Editing a minibinder against a Rieske iron-sulfur protein

The target was a Rieske (2Fe-2S) iron-sulfur domain-containing protein from Gammaproteobacteria.

Target sequence: MNDSQLDAGSINEIKPGKMKRVDADNGKRILICHLEDGFYAVDDMCTHEDASLYLGCLHGDRVHCSLHGGEFNVKTGEAMVEPAEIPLQTYPVSIEDGRILVKV

Starting minibinder sequence: GDILKEIRELRKEQPGQALMAIYDYFDENAKKMSKEDKDELADILDEAVESHIEELKEAYPGYKKKIRKVEERLQKRQREIKADLAENKLNQ

Predicted complex (target, then binder):
Amino acid sequence: MNDSQLDAGSINEIKPGKMKRVDADNGKRILICHLEDGFYAVDDMCTHEDASLYLGCLHGDRVHCSLHGGEFNVKTGEAMVEPAEIPLQTYPVSIEDGRILVKV
Amino acid sequence: GDILKEIRELRKEQPGQALMAIYDYFDENAKKMSKEDKDELADILDEAVESHIEELKEAYPGYKKKIRKVEERLQKRQREIKADLAENKLNQ
């Protein structure tokens, strides 16, 4: 497996409590979330339906899907509220020279 | 105040996020809001519901039935919040 990193932009582009979507080379869209303790990355596509979590909301450590009400912990990917059951894929994030780097 | 102004600006870019912020603000402050803040919150709520539904319709054109259910749920909550804000004004 290649050890590739996705440059998701500057840490200054995402205020605390906000999110950003970026496209990965593998065809997936990645959701970058700025929590109180740092940046986290998960799949943007809700595991329950073909819905973008970016169009929902980030509240605390959780992201909510607007289309069906599913909820996921952004740090672990864990599905927290029905109808969500399948966890989101998470991706390691590192910060280098003010850039958000995501291991996809 | 400044928080409501921030929520109104957030609504322009992320209406779903703005709705969550509105619900939090209402839950935390409804009983101690000024008449002016109650009017402003009600206006922002209307705008955010409309914007969020429009965003969902654009993003998910094949999901009309599900979007209608979301719309109904949002409008029910919208009516409940506005009724509570109005009742507090009348009982003051």
């Amino acid at each position: 497996m290649n050890d590739s990193q996705l440059d998701a932009g500057s840490i200054n582009e995402i205020k605390p409590g906000k999110m950003k979507r970026v496209d990965a080379d593998n065809g997936k869209r990645i959701l970058i979330c700025h929590l109180e303790d740092g940046f986290y990355a998960v799949d943007d596509m809700c595991t329950h339906e073909d819905a973008s979590l970016y169009l929902g909301c980030l509240h605390g450590d959780r992201v909510h899907c607007s289309l069906h009400g599913g909820e996921f912990n952004v740090k672990t990917g864990e599905a927290m509220v029905e109808p969500a059951e399948i966890p989101l894929q998470t991706y390691p994030v590192s910060i280098e020279d003010g850039r958000i780097l995501v291991k996809v | 105040g400044d928080i409501l102004k921030e929520i109104r600006e957030l609504r322009k870019e992320q209406p779903g996020q703005a709705l969550m912020a509105i619900y939090d603000y209402f839950d935390e402050n409804a009983k101690k809001m000024s008449k002016e803040d109650k009017d402003e919150l009600a206006d922002i709520l209307d705008e955010a519901v409309e914007s969020h539904i429009e965003e969902l319709k654009e993003a998910y054109p094949g999901y009309k039935k599900k979007i209608r259910k979301v719309e109904e749920r949002l409008q029910k909550r919208q009516r409940e919040i506005k009724a509570d804000l109005a009742e507090n004004k009348l009982n003051q």

All structures here were predicted, and every change in binding was computed from them by a model rather than measured.

The first variant, Y60I/K66E, underperformed the starting design in silico by a wide margin. The binder's loop residue Y60 had rested against target A51, L55 and L67 and hydrogen-bonded to the backbone of target S52, while binder K66, on helix 4, had formed a salt bridge with target E49. Isoleucine cannot make that hydrogen bond, and glutamate would set one negative charge against another. The variant could not be placed reliably on the target, and either edit may have been responsible.

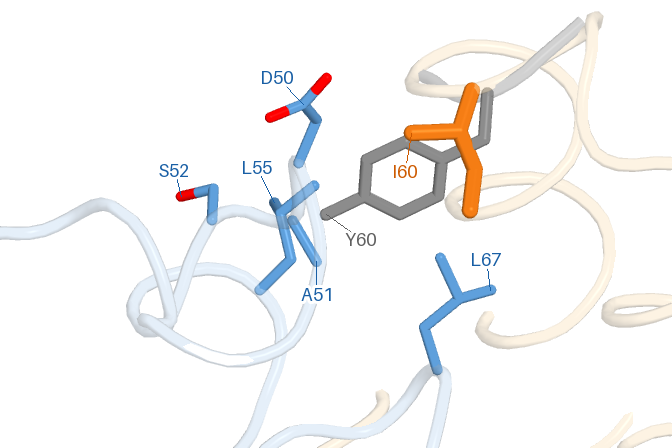
Y60I laid onto the earlier design's pose, with the old side chain gray, the new one orange and target D50, A51, S52, L55 and L67 blue. Dashes in these pictures mark polar contacts in a single prediction; a bond that most other predictions lack is treated as absent in the text.

A59L, on binder helix 3, also underperformed heavily in silico. The alanine had only grazed target L55, and with leucine there was no dependable binding pose. Enlarging a side chain beside a hydrophobic target residue can improve packing, but only if there is room, and here there may have been too little.

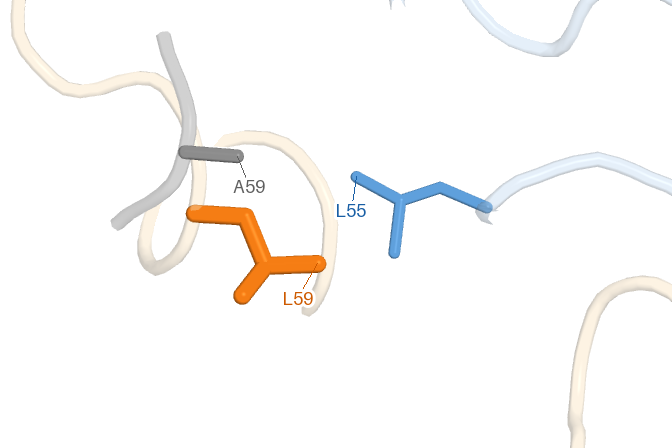
Binder edit A59L beside target L55.

With Q14N, the binder greatly underperformed the starting design in silico. Its loop residue Q14 had lain against target Y54, whereas the asparagine variant had no clear placement. Asparagine keeps the amide but is one methylene shorter, which suggests that reach mattered at this position.

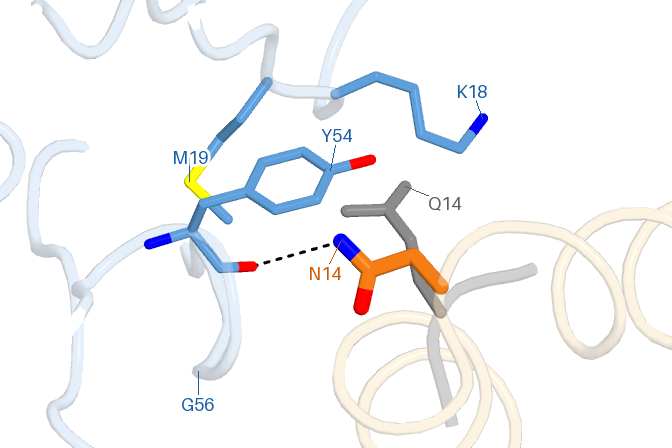
Binder edit Q14N with target K18, M19, Y54 and G56.

The single edit Y60R underperformed sharply in silico. It replaced the aromatic ring lying on target A51, L55 and L67 with a flexible, charged side chain, and the predicted pose became uncertain. That nonpolar patch probably offered little to repay the cost of burying a charge.

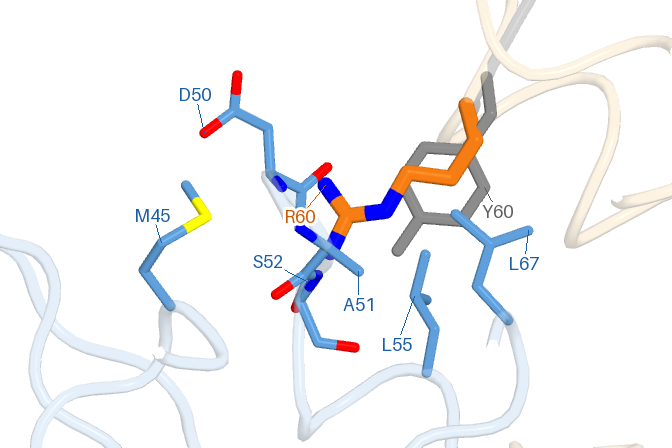
Y60R laid onto the earlier design's pose, with target M45, D50, A51, S52, L55 and L67.

Y60F/Y63H changed two tyrosines in the same binder loop and underperformed severely in silico. Phenylalanine kept the ring at position 60 but lacked the hydroxyl needed to bond with the backbone of target S52. Histidine put a smaller, more polar ring where binder Y63 had touched target L67. No trustworthy pose emerged, and because the edits came together, the loss could not be assigned to the hydroxyl alone.

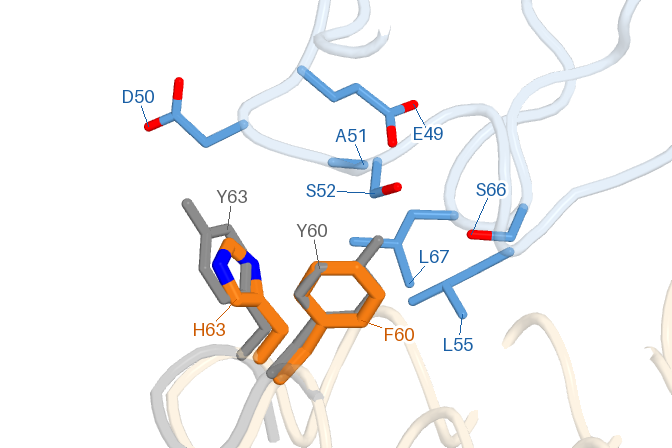
Binder edits Y60F/Y63H among target residues including A51, S52, L55 and L67.

Y60D underperformed by a large margin in silico. Aspartate is short and negatively charged, so it probably could neither cover target A51, L55 and L67 as tyrosine had nor reproduce the bond to target S52. The model found no convincing arrangement for the complex, and the starting design remained the current lead.

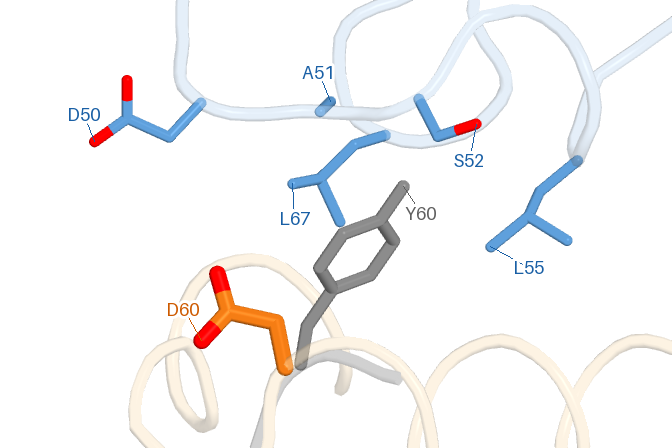
Y60D laid onto the earlier design's pose, with target D50, A51, S52, L55 and L67.

On binder helix 2, M20R performed about level with the current lead in silico. Arginine lay against target C57 and H59 just as methionine had, perhaps because its long aliphatic stem could stand in for the old side chain. The position accepted a charge without evident benefit, and the edit was not kept.

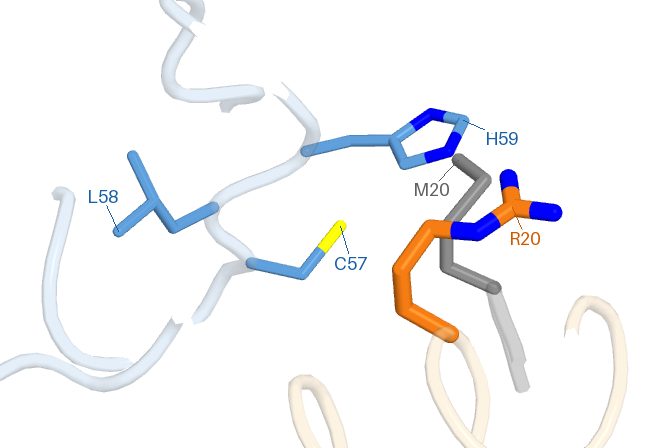
Binder edit M20R with target C57, L58 and H59.

E55D, on binder helix 3, underperformed the current lead in silico. The glutamate had leaned on target L55, while the aspartate variant lacked a reliable pose. Since the charge was unchanged, the likelier cause was the lost methylene. Even a charged residue can contribute through the nonpolar part of its side chain.

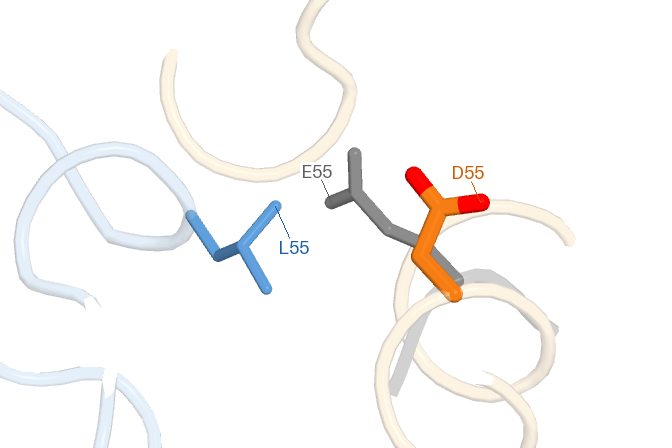
Binder edit E55D beside target L55.

The pair A59M/K66L underperformed badly in silico. Methionine added bulk where binder A59 had just brushed target L55, and leucine removed the charge that had paired binder K66 with target E49. The resulting pose was doubtful. Crowding at position 59 would agree with the A59L result, but the share belonging to the lost salt bridge remained unknown.

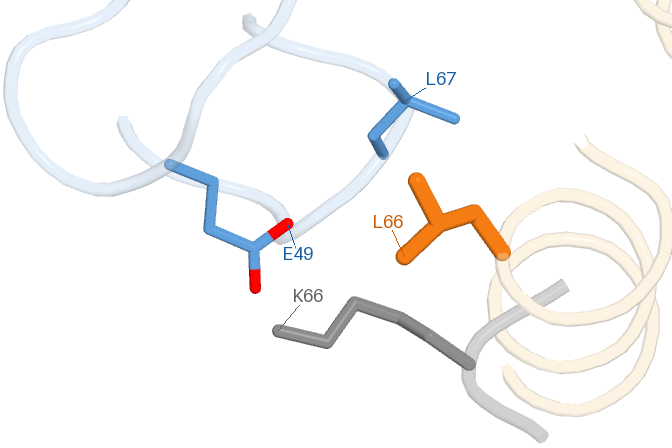
Binder edit K66L with target E49 and L67.

Q17H, on binder helix 2, strongly underperformed the current lead in silico. The glutamine had fitted against target C57 and L58 and hydrogen-bonded to the L58 backbone. With histidine, the binder had no well-defined position on the target. A rigid ring may have been unable to present its polar atoms at the angle that this backbone bond required.

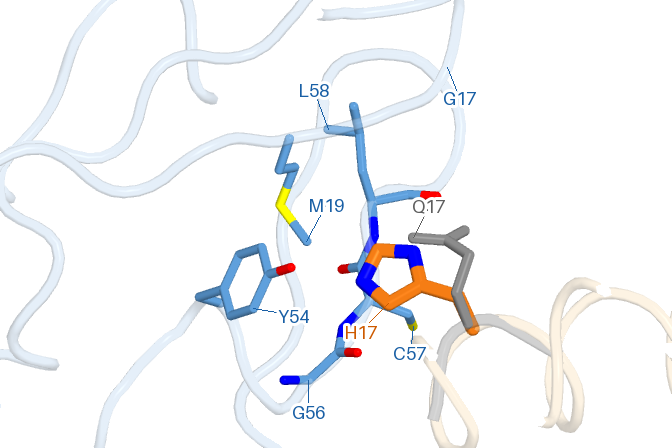
Q17H laid onto the earlier design's pose, with target G17, M19, Y54, G56, C57 and L58.

At the neighboring binder position, G16N underperformed in silico. The glycine had made only glancing contact with target L55, G56 and C57, and the asparagine variant could not be positioned with confidence. Glycine may have been useful because its lack of a side chain let helix 2 approach the target closely.

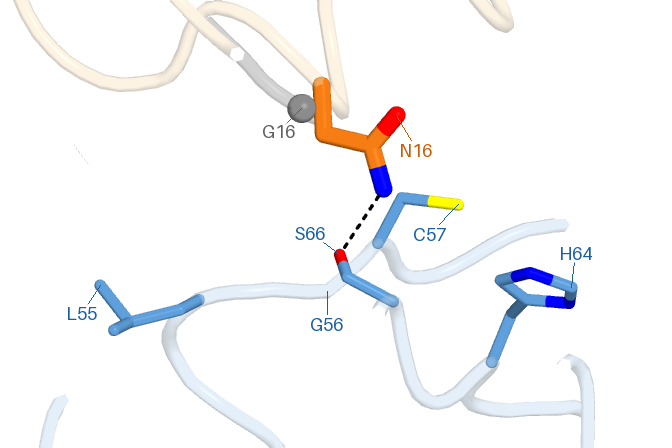
Binder edit G16N with target L55, G56, C57, H64 and S66.

Q17S roughly matched the current lead in silico. Serine gave up glutamine's packing against target C57 and L58 but preserved the hydrogen bond to the L58 backbone. Meanwhile, binder Q14 gained contact with target K18 and M19, including a hydrogen bond to the M19 backbone. The retained bond and these new contacts plausibly offset the lost packing. The edit was not carried forward.

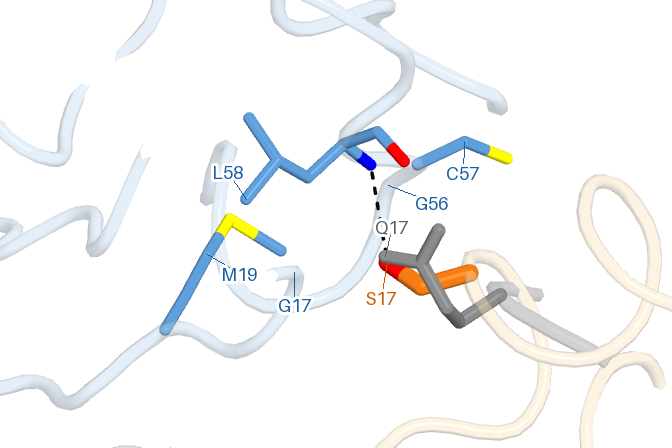
Binder edit Q17S with target G17, M19, G56, C57 and L58.

M20Q outperformed the starting design in silico and became the current lead. Glutamine touched target C57 and H59, the same residues as methionine, so the contacts did not explain the gain. One possibility is that a neutral polar amide suited the surroundings of the target histidine better than either nonpolar methionine or charged arginine.

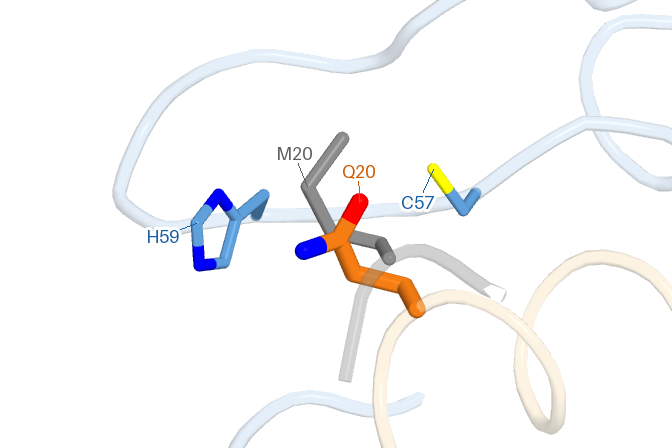
Binder edit M20Q with target C57 and H59.

Added on top of M20Q, Q17W/Y60M underperformed drastically in silico. In the current lead, binder Q17 lay against target K18, C57 and L58, bonded to the L58 backbone and shared a backbone-to-backbone hydrogen bond with target G56. Tryptophan may have been too bulky there, while methionine removed both the ring and the hydroxyl of binder Y60. Either edit could have accounted for the absence of a credible pose.

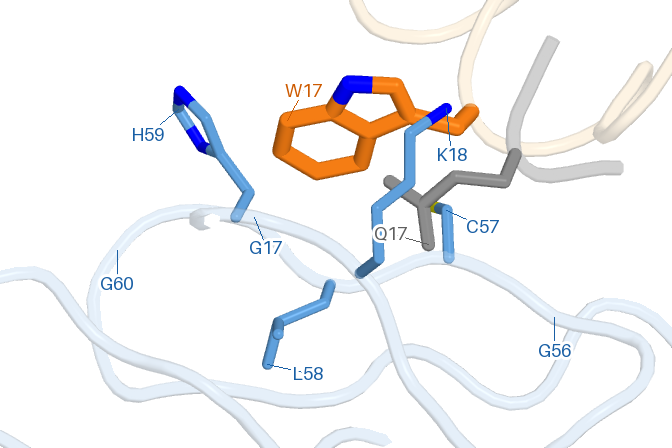
Binder edit Q17W among target residues including K18, G56, C57 and L58.

A21D, on binder helix 2, outperformed the current lead in silico by a wide margin. The alanine had made no consistent contact with the target, whereas aspartate formed a salt bridge with target K18. The gain in predicted binding probably came from giving an unused position a charge complementary to a nearby target side chain. A21D joined M20Q in the current lead.

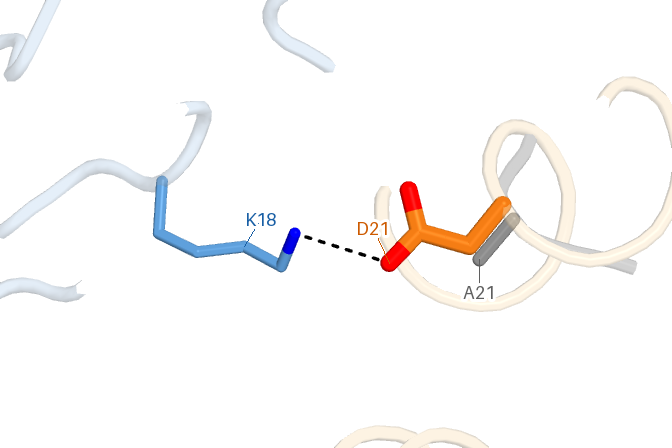
Binder edit A21D beside target K18.

Next came K38L/E55Q, both on binder helix 3, which outperformed the current lead in silico. Position 38 had no lasting target contact as either lysine or leucine. Binder Q55 rested on target L55 as the glutamate had, and binder K66 picked up packing against target L67. Keeping glutamate's length while dropping its charge may have suited the target leucine, and L38 may have helped the binder's own helix. Neither edit was tested alone, and both were carried forward.

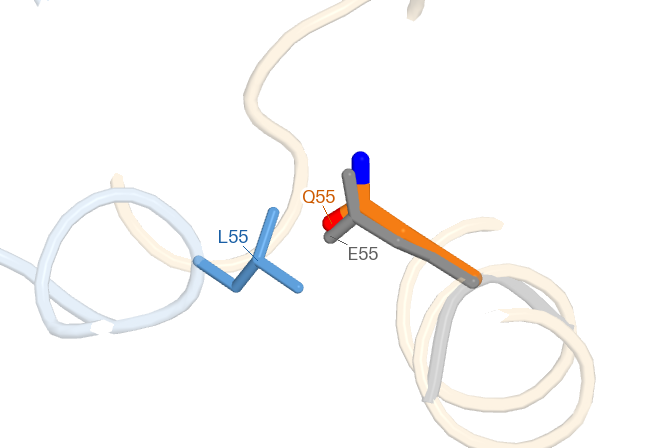
Binder edit E55Q beside target L55.

Q17I greatly underperformed the current lead in silico. Glutamine had been in contact with target K18, G56, C57 and L58, but the isoleucine variant yielded no reliable complex. Its branched, nonpolar side chain cannot hydrogen-bond to the backbone of target L58 as both glutamine and serine had, which was a likely reason for the loss.

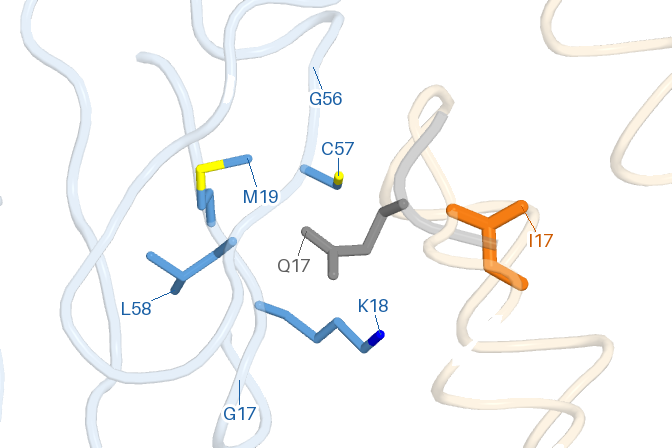
Binder edit Q17I with target G17, K18, M19, G56, C57 and L58.

The best design overall carried M20Q/A21D/K38L/E55Q. It far outperformed the starting design in silico, and its interface was predicted with confidence.

Final sequence: GDILKEIRELRKEQPGQALQDIYDYFDENAKKMSKEDLDELADILDEAVESHIEQLKEAYPGYKKKIRKVEERLQKRQREIKADLAENKLNQ

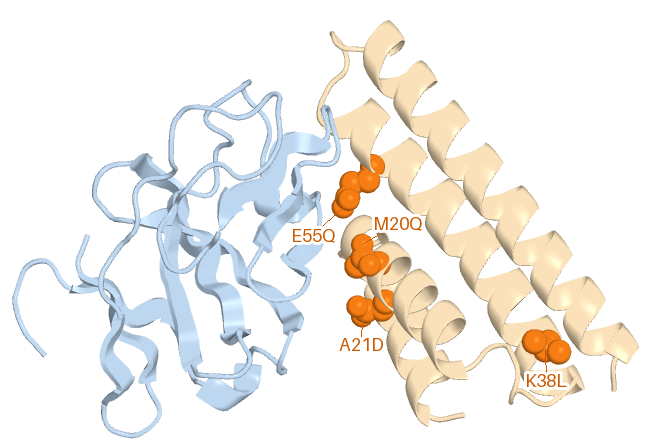
The final complex, with the target pale blue, the binder pale orange and the side chains changed by M20Q/A21D/K38L/E55Q as orange spheres.

Against this target, the predictions favored a binder that covered the nonpolar patch at target A51, L55 and L67 and also hydrogen-bonded to the target's backbone. Tyrosine at binder position 60 did both, and every variant that replaced it fared much worse. Binder position 17 called for a polar side chain able to bond to the backbone of target L58: glutamine served and serine was tolerated, whereas histidine and isoleucine were strongly disfavored. Glutamine was also preferred at binder position 14, against target Y54, and at position 20, against target C57 and H59. At binder position 55, glutamate or glutamine had the length to reach target L55.

Around these residues, the predictions favored complementary charges, most clearly an aspartate at binder position 21 facing target K18. The final model also paired binder E6 with target K15 and binder K66 with target E49, and had hydrogen bonds from binder D24 to target H59 and from binder H52 to target S66. Binder L10, L56 and Y63 added packing on target K18, S66 and L67, respectively, although no single edit tested these supporting contacts. The changes to avoid, by these predictions, were enlarging binder G16 or A59, shortening the side chains at binder positions 14 and 55, placing a ring or a branched nonpolar group at position 17, and giving up Y60.